How does a binder hold a surface where greasy side chains, exposed backbone and charges of both signs lie side by side? That is the problem posed by this site on a bacterial phosphoribosyltransferase domain-containing protein.

Target: MEDFEVKCSGSKIYFKNREDAAHKLIEILPIEKMRLEDWTVVASSFGGFSIAKIIAKKLDAQFKILFTEKVLAPNNEECEIAIVTESEEVVIHEELARSFDLSLDFIYSKSKYVYESMILNKLSKFRSGERIKDIKDKNILLVDEGLNTGLTMMACIKTAINLGAKSVSVAIPILPNASIQTIESIADDLYYVESLDHFISINYYYNELEEVTFEDIKNIKDK

Starting nanobody: QLQLVESGGGLVQAGGSMRLSCAASGTSTPKVMGWHRQAPGKQRELVARIIIDVTYYDDSVKGRFTISRDNTKNTVYLQMNSLKVEDTAVYYCAATVGKGLGGADNVDYWGQGTQVTVSS

This is the structural model for those sequences.
């Protein structure tokens, strides 16, 4: 498996797999400083779970996952109009919502349905029905495998703030240049390996990026 | 440099309402603004904070207090409703320009404080 293998149209492979991405993030993180502080590493997605776990182990830090779900446009499974988190925080893609002429009442109502039908089920199976705990007064490092729109990460940052975090930082192997200023406007620190002007999608930059299902992360937790 | 000037404190009866204001002036634009309070014999505690439009409230005031910010005036407000005798304290405006989300260890600038007294 080679770092320079091209998937299409000249796109460069930056990471062999999630483990490689995690190690490259560790190379740029202030590990020695962070080990002297009280950190909790939080995966912001299933895809970020293994990356966050590796980083948490390196930091000798607590490890958690924050559950989110996509809220999709009517009759269009490719259009994420919002993200809802397990604390019922909702982050709306306002331009898409406007282009579909969607009211705020509709978006929040659908977000509640998605929360009740999908997130509560994950809480029941993964944490015996309980929402994420021990965020208050902690330094939180949110980790994912990459960003596309950044909506999920923004929702997780806002959730950590709403839960009373002491600080919120972000570690992401790769992201679009356009998202950097947005993340930095609210997060304390943003750590990344690569940022790109012409961002296609996360999977183009990994040689191997298998889908991670809820069952996958549940099996890891049970070990 | 940043200066914080609070206003709006005073005496109010239990069940009443009060609005605190804090104007920030100077060369810095704070990322986090918020309110702490210190009751007699107690340590100063975070009451509420706001970062852009994202808020946090201490459990003892959630649902009763509302923090808001007017970025054009660089002013933060604390609307306090359904006040209780235990809300009696000196309320301090706080600002953070550096890192952190405005806990006591992360405050860069404090106001002088304004007394809020809730009588039964």
């Amino acid at each position: 498996m080679e770092d320079f293998e091209v998937k299409c149209s000249g796109s460069k492979i930056y990471f062999k797999n999630r483990e490689d991405a995690a190690h490259k993030l560790i190379e740029i993180l202030p590990i020695e400083k962070m080990r002297l502080e009280d950190w909790t590493v939080v995966a912001s997605s299933f895809g970020g779970f293994s990356i966050a776990k590796i980083i948490a182990k390196k930091l000798d830090a607590q490890f958690k996952i924050l559950f989110t779900e996509k809220v999709l446009a009517p009759n269009n499974e490719e259009c994420e109009i919002a993200i809802v988190t397990e604390s019922e925080e909702v982050v709306i893609h306002e331009e898409l919502a406007r282009s579909f002429d969607l009211s705020l009442d509709f978006i929040y109502s659908k977000s509640k349905y998605v929360y009740e039908s999908m997130i509560l089920n994950k809480l029941s199976k993964f944490r015996s029905g309980e929402r994420i705990k021990d965020i208050k007064d902690k330094n939180i490092l949110l980790v994912d495998e990459g960003l596309n729109t950044g909506l999920t990460m923004m929702a997780c940052i806002k959730t950590a703030i709403n839960l009373g975090a002491k600080s919120v930082s972000v570690a992401i192997p790769i992201l679009p240049n356009a998202s950097i200023q947005t993340i930095e406007s609210i997060a304390d620190d943003l750590y990344y390996v690569e940022s790109l002007d012409h961002f296609i999608s996360i999977n183009y930059y990994y040689n191997e990026l298998e889908e991670v299902t809820f069952e996958d992360i549940k099996n890891i937790k049970d070990k | 440099q940043l200066q914080l000037v609070e206003s709006g404190g005073g005496l109010v009866q239990a069940g009443g309402s009060m609005r605190l204001s804090c104007a920030a002036s100077g060369t810095s634009t704070p990322k986090v603004m918020g309110w702490h309070r210190q009751a007699p014999g107690k340590q100063r505690e975070l009451v509420a904070r706001i970062i852009i439009d994202v808020t946090y409230y201490d459990d003892s005031v959630k649902g009763r207090f509302t923090i808001s910010r007017d970025n054009t005036k660089n002013t933060v407000y604390l609307q306090m409703n359904s006040l209780k005798v235990e809300d009696t304290a000196v309320y301090y405006c706080a600002a953070t320009v550096g890192k952190g989300l405005g806990g006591a260890d992360n405050v860069d600038y404090w106001g002088q404080g304004t007394q809020v007294t809730v009588s039964s």

Nothing here is measured in a laboratory: structures and outcomes alike are computed. Numbering is sequential along each chain rather than by an antibody scheme. Every substitution is made in the binder and judged against the working design, the best so far.

## Lys31Glu

Q: What happens to binding in the Lys31Glu candidate?

A: It is predicted to fall sharply, so lysine stays. In CDR1, Lys31 forms a salt bridge with target Asp188 and hydrogen bonds to the backbone of target Ile186 and Ala187. With glutamate, no reliable pose emerges; repulsion from Asp188 is a plausible cause.

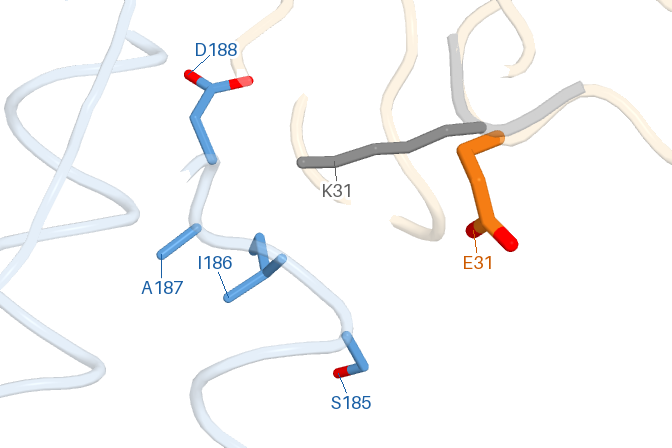
Lys31Glu laid onto the earlier pose near target Ile186 and Asp188, with the old side chain gray, the new one orange and target residues blue. Only one of the repeated predictions is pictured each time, with dashes for its possible hydrogen bonds; the description keeps to bonds found in a majority of the models.

## Tyr56Phe

Q: After Tyr56Phe, how well does this nanobody bind?

A: Less well, by prediction, and tyrosine is kept. Both rings at this CDR2 position rest against target Leu163 and Gly164. The missing hydroxyl appears to matter, though the contacts do not show why.

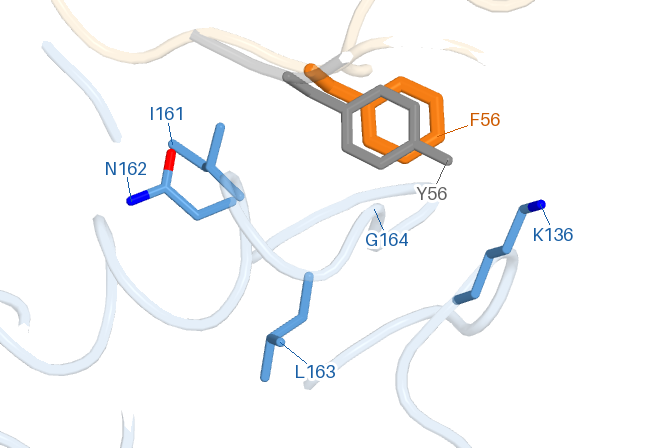
Tyr56Phe beside target Leu163 and Gly164.

## Ile52Phe

Q: Is Ile52Phe affinity-enhancing, affinity-reducing or affinity-neutral?

A: It is predicted to be about neutral and is not adopted. Ile52 in CDR2 only grazes target Ser185 and Ile186, whereas phenylalanine settles against both, and binder Thr55 gains a backbone hydrogen bond to target Asn162. However, binder Lys31 loses its packing against target Ile186 and its bond to Ala187, so gains and losses may cancel.

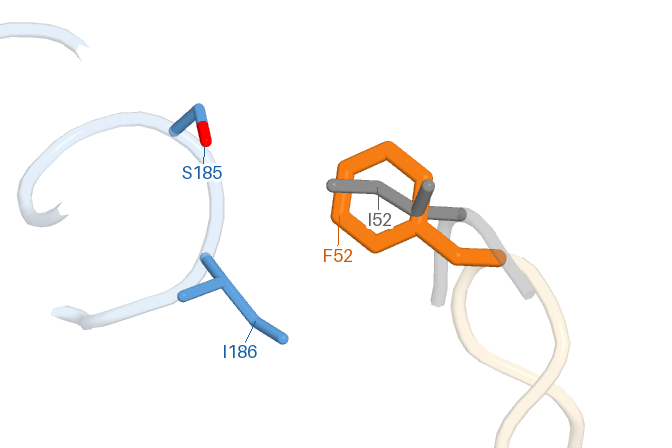
Ile52Phe beside target Ser185 and Ile186.

## Tyr56Asp

Q: What does Tyr56Asp do to binding?

A: Predicted binding drops steeply, and the candidate is set aside. A short, charged side chain replaces the ring lying against target Leu163 and Gly164, and the binder can no longer be placed with confidence. A carboxylate is probably costly to strip of water here.

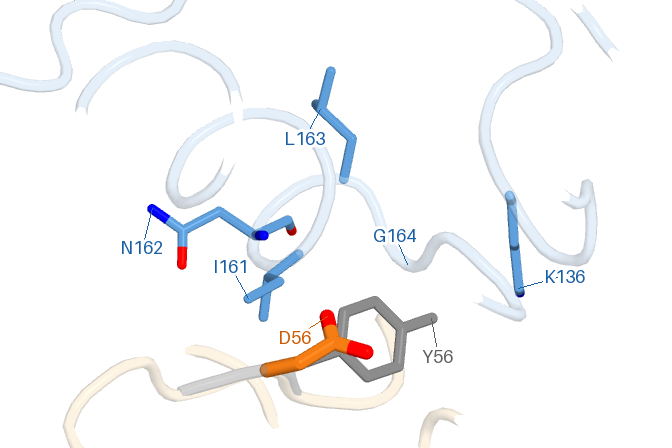
Tyr56Asp laid onto the earlier pose near target Leu163 and Gly164.

## Tyr56Thr

Q: How well does the nanobody bind with Tyr56Thr?

A: Far less well, the model suggests, so Tyr56 remains. No dependable pose is found. Threonine offers a hydroxyl, but is presumably too short to cover target Leu163 and Gly164 as tyrosine does.

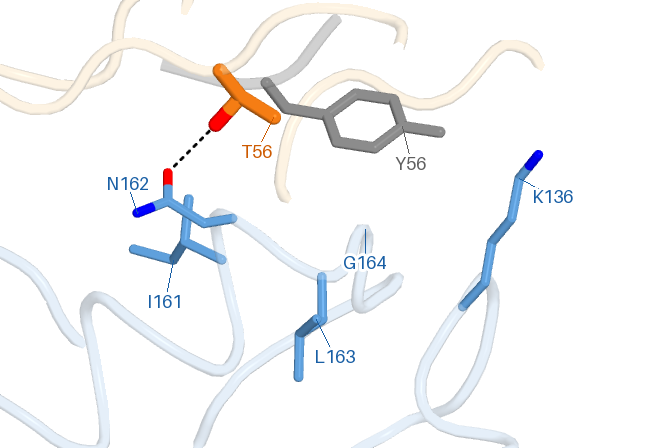
Tyr56Thr with target residues Ile161 to Gly164.

## Tyr56Met

Q: Does Tyr56Met enhance affinity, reduce it or leave it alone?

A: It greatly reduces predicted affinity and is dropped. The pose is again uncertain. Methionine is greasy but flexible, which suggests that hydrophobicity alone cannot replace a flat ring against target Leu163 and Gly164.

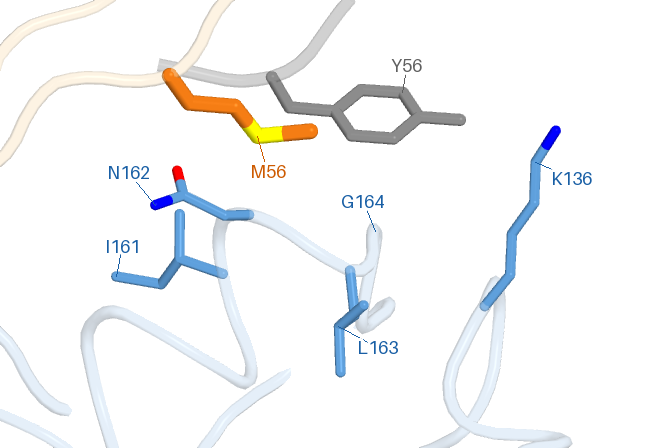
Tyr56Met near target Leu163 and Gly164.

## Lys31Arg

Q: What happens to binding with Lys31Arg?

A: It is predicted to rise greatly, and this candidate becomes the working design. Arginine keeps the salt bridge to target Asp188 and the hydrogen bond to the Ile186 backbone, while giving up the bond to Ala187. Its packing shifts from Ile186 to Asp188, and binder Ile51 now meets target Ile186. The broad guanidinium group may fit the carboxylate better while leaving Ile186 to a hydrophobic partner.

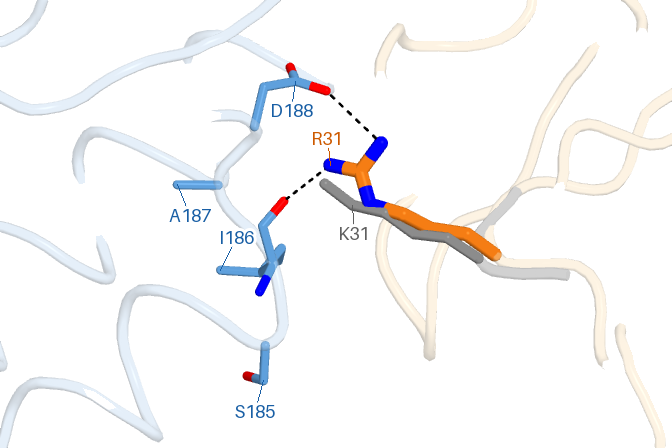
Lys31Arg beside target Ile186, Ala187 and Asp188.

## Gly100Leu

Q: After Gly100Leu, how well does the design bind?

A: Much less well in the prediction, so glycine stays. This CDR3 position keeps its backbone hydrogen bond to target Asp188, and leucine adds packing against target Ile186, Ala187 and Asp188. Although other contacts also appear, binder Arg31 loses its salt bridge and its bond to Ile186, and binder Arg49 loses its bond to target Ile161. The added bulk seems to displace more valuable interactions.

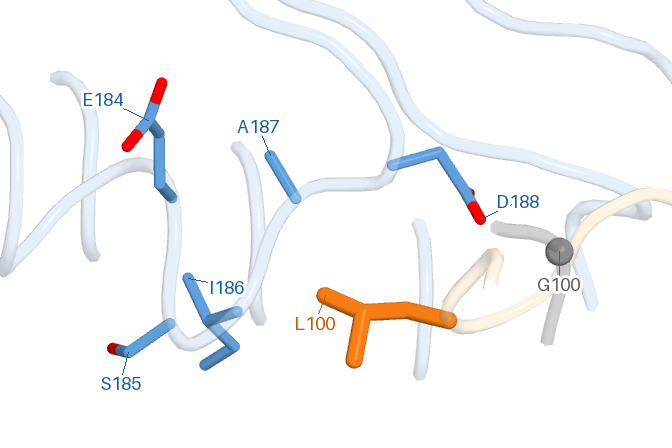
Gly100Leu near target residues Glu184 to Asp188, with the old binder laid onto the new pose.

## Asn106Asp

Q: How is Asn106Asp best categorised: enhancing, reducing or neutral?

A: Roughly neutral for computed affinity, and it is not carried forward. Asn106 in CDR3 has no lasting contact with the target, while aspartate forms a salt bridge with target Lys166. The pairing may only just repay the cost of drawing both charges away from water.

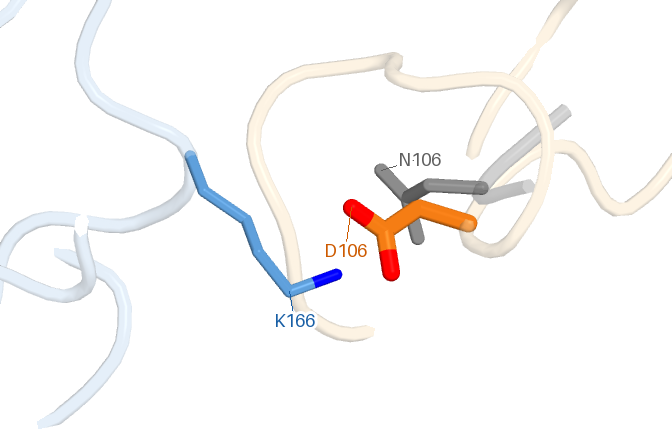
Asn106Asp beside target Lys166.

## Leu101Ala

Q: What becomes of binding in the Leu101Ala candidate?

A: It is expected to fall a long way, so leucine is retained. Leu101 in CDR3 nestles against target Ile161, Ala165, Lys166 and Ser167. Alanine preserves the backbone-to-backbone hydrogen bond with Lys166 and adds a backbone bond to target Asp188, but loses all that packing, which likely explains the drop.

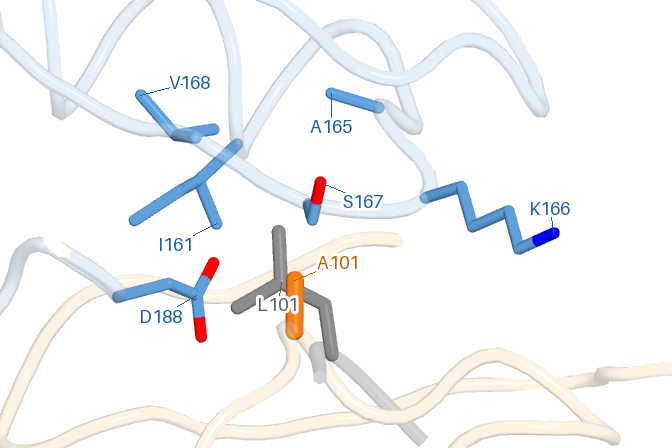
Leu101Ala among target Ile161, Ala165, Lys166 and Ser167.

## Arg49Ile

Q: How well does the nanobody bind after Arg49Ile?

A: Far more weakly, as modelled, and arginine stays. From CDR2, Arg49 donates hydrogen bonds to the backbone of target Ile161 and Ala165. Isoleucine makes no stable contact, presumably because its side chain lacks both the reach and the donors. New packing between binder Leu101 and target Val168 does not compensate.

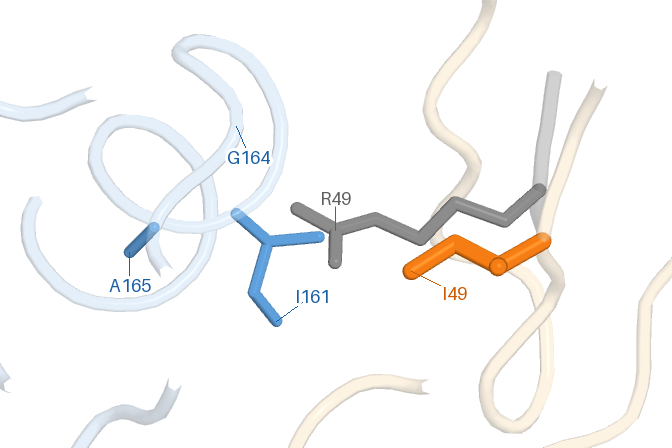
Arg49Ile near target Ile161, Gly164 and Ala165.

## Ile52Leu

Q: Is Ile52Leu affinity-enhancing, affinity-reducing or affinity-neutral?

A: It is predicted to enhance affinity and joins Arg31 in the working design. Where isoleucine merely brushes target Ser185 and Ile186, leucine packs against Ile186. Moving the branch one carbon outward may improve the fit without phenylalanine's extra bulk.

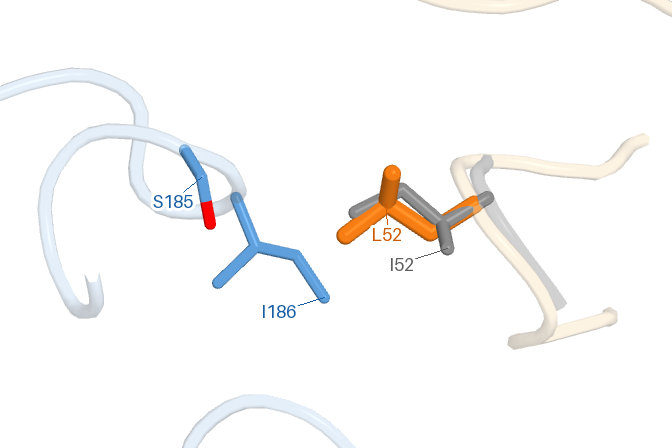
Ile52Leu beside target Ser185 and Ile186.

## Thr96Val

Q: What happens to binding with Thr96Val?

A: Predicted binding stays about level, and threonine is kept. Neither residue at this CDR3 position consistently touches the target, which may be why trading a hydroxyl for a methyl matters little. Binder Leu101 loses contact with target Ile161 at no evident cost.

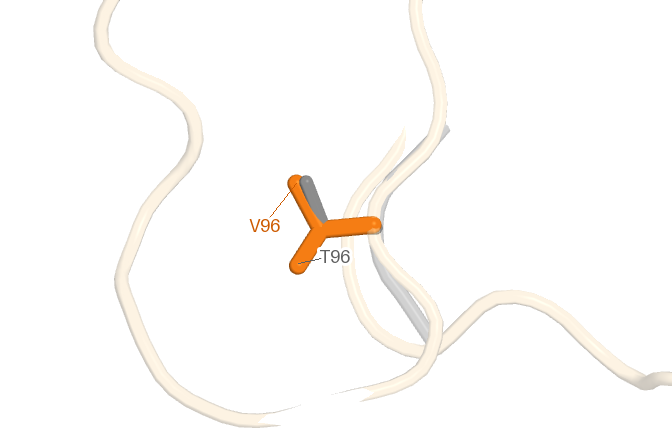
Thr96Val, with no target residue close enough to be drawn.

## Arg31Lys

Q: After Arg31Lys, with Leu52 now present, how well does the design bind?

A: Much less well, by prediction, so Arg31 remains. Lysine still pairs with target Asp188 and regains the bond to the Ala187 backbone, but does not pack against Asp188. Binder Ile51 also loses target Ile161 and Ile186, and binder Val54 loses Ile186. Arginine thus seems to support the neighbouring hydrophobic contacts as well as supplying charge.

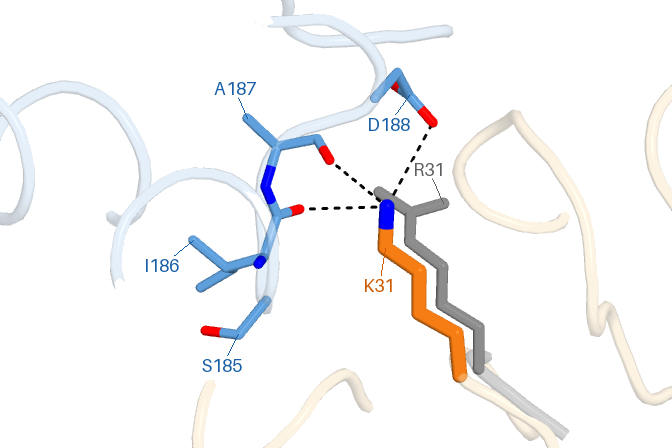
Arg31Lys beside target Ile186, Ala187 and Asp188.

## Tyr56Asn

Q: Which describes the effect of Tyr56Asn on affinity: enhancing, reducing or neutral?

A: Strongly reducing, in the model, and it is discarded. Asparagine trades the packing against target Leu163 and Gly164 for a hydrogen bond to the backbone of target Asn162. Binder Arg49 loses its bond to target Ile161, and binder Val54 parts from target Ile186. A new polar contact apparently cannot replace the ring.

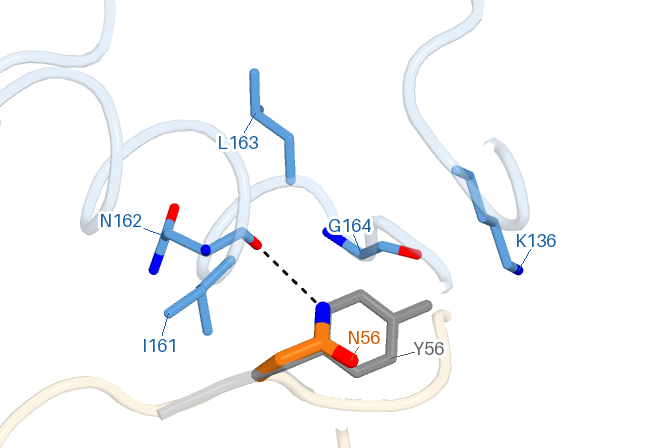
Tyr56Asn beside target Asn162, Leu163 and Gly164.

## What this target wants

The best design overall carries Lys31Arg and Ile52Leu. It has a confidently modelled interface and is predicted to bind far better than the starting nanobody.

Final design: QLQLVESGGGLVQAGGSMRLSCAASGTSTPRVMGWHRQAPGKQRELVARIILDVTYYDDSVKGRFTISRDNTKNTVYLQMNSLKVEDTAVYYCAATVGKGLGGADNVDYWGQGTQVTVSS

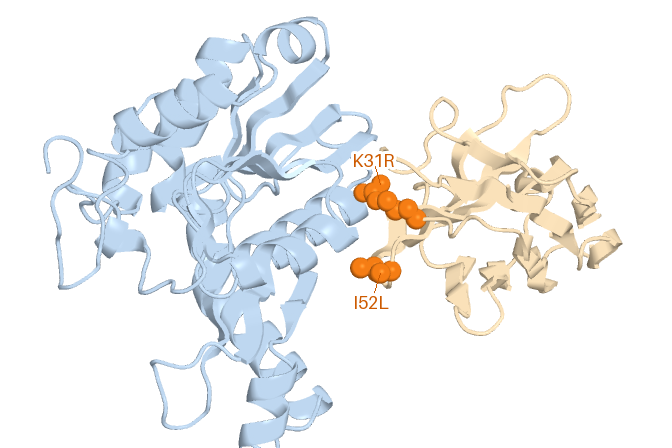
The final complex, with the target pale blue, the binder pale orange and the side chains changed by Lys31Arg and Ile52Leu as orange spheres.

The predictions favour two binder arginines: Arg31 against target Asp188 and the Ile186 backbone, and Arg49 reaching the backbone of target Ile161 and Ala165. They also favour Leu52 against target Ile186, Leu101 along target Ala165 to Ser167, and Tyr56 over target Leu163 and Gly164. Binder Ile51 and Val54 add packing, while binder Asp53, Asp58 and Lys99 pair with target Lys158, Lys136 and Asp189 respectively, though no candidate tests these positions.

In the binder, the predictions argue against lysine or an acid at 31, a non-aromatic residue at 56, a bulky replacement for Gly100, and cutting back the side chains at 49 or 101. They favour added contacts only when the existing ones survive, and even then an extra salt bridge need not help.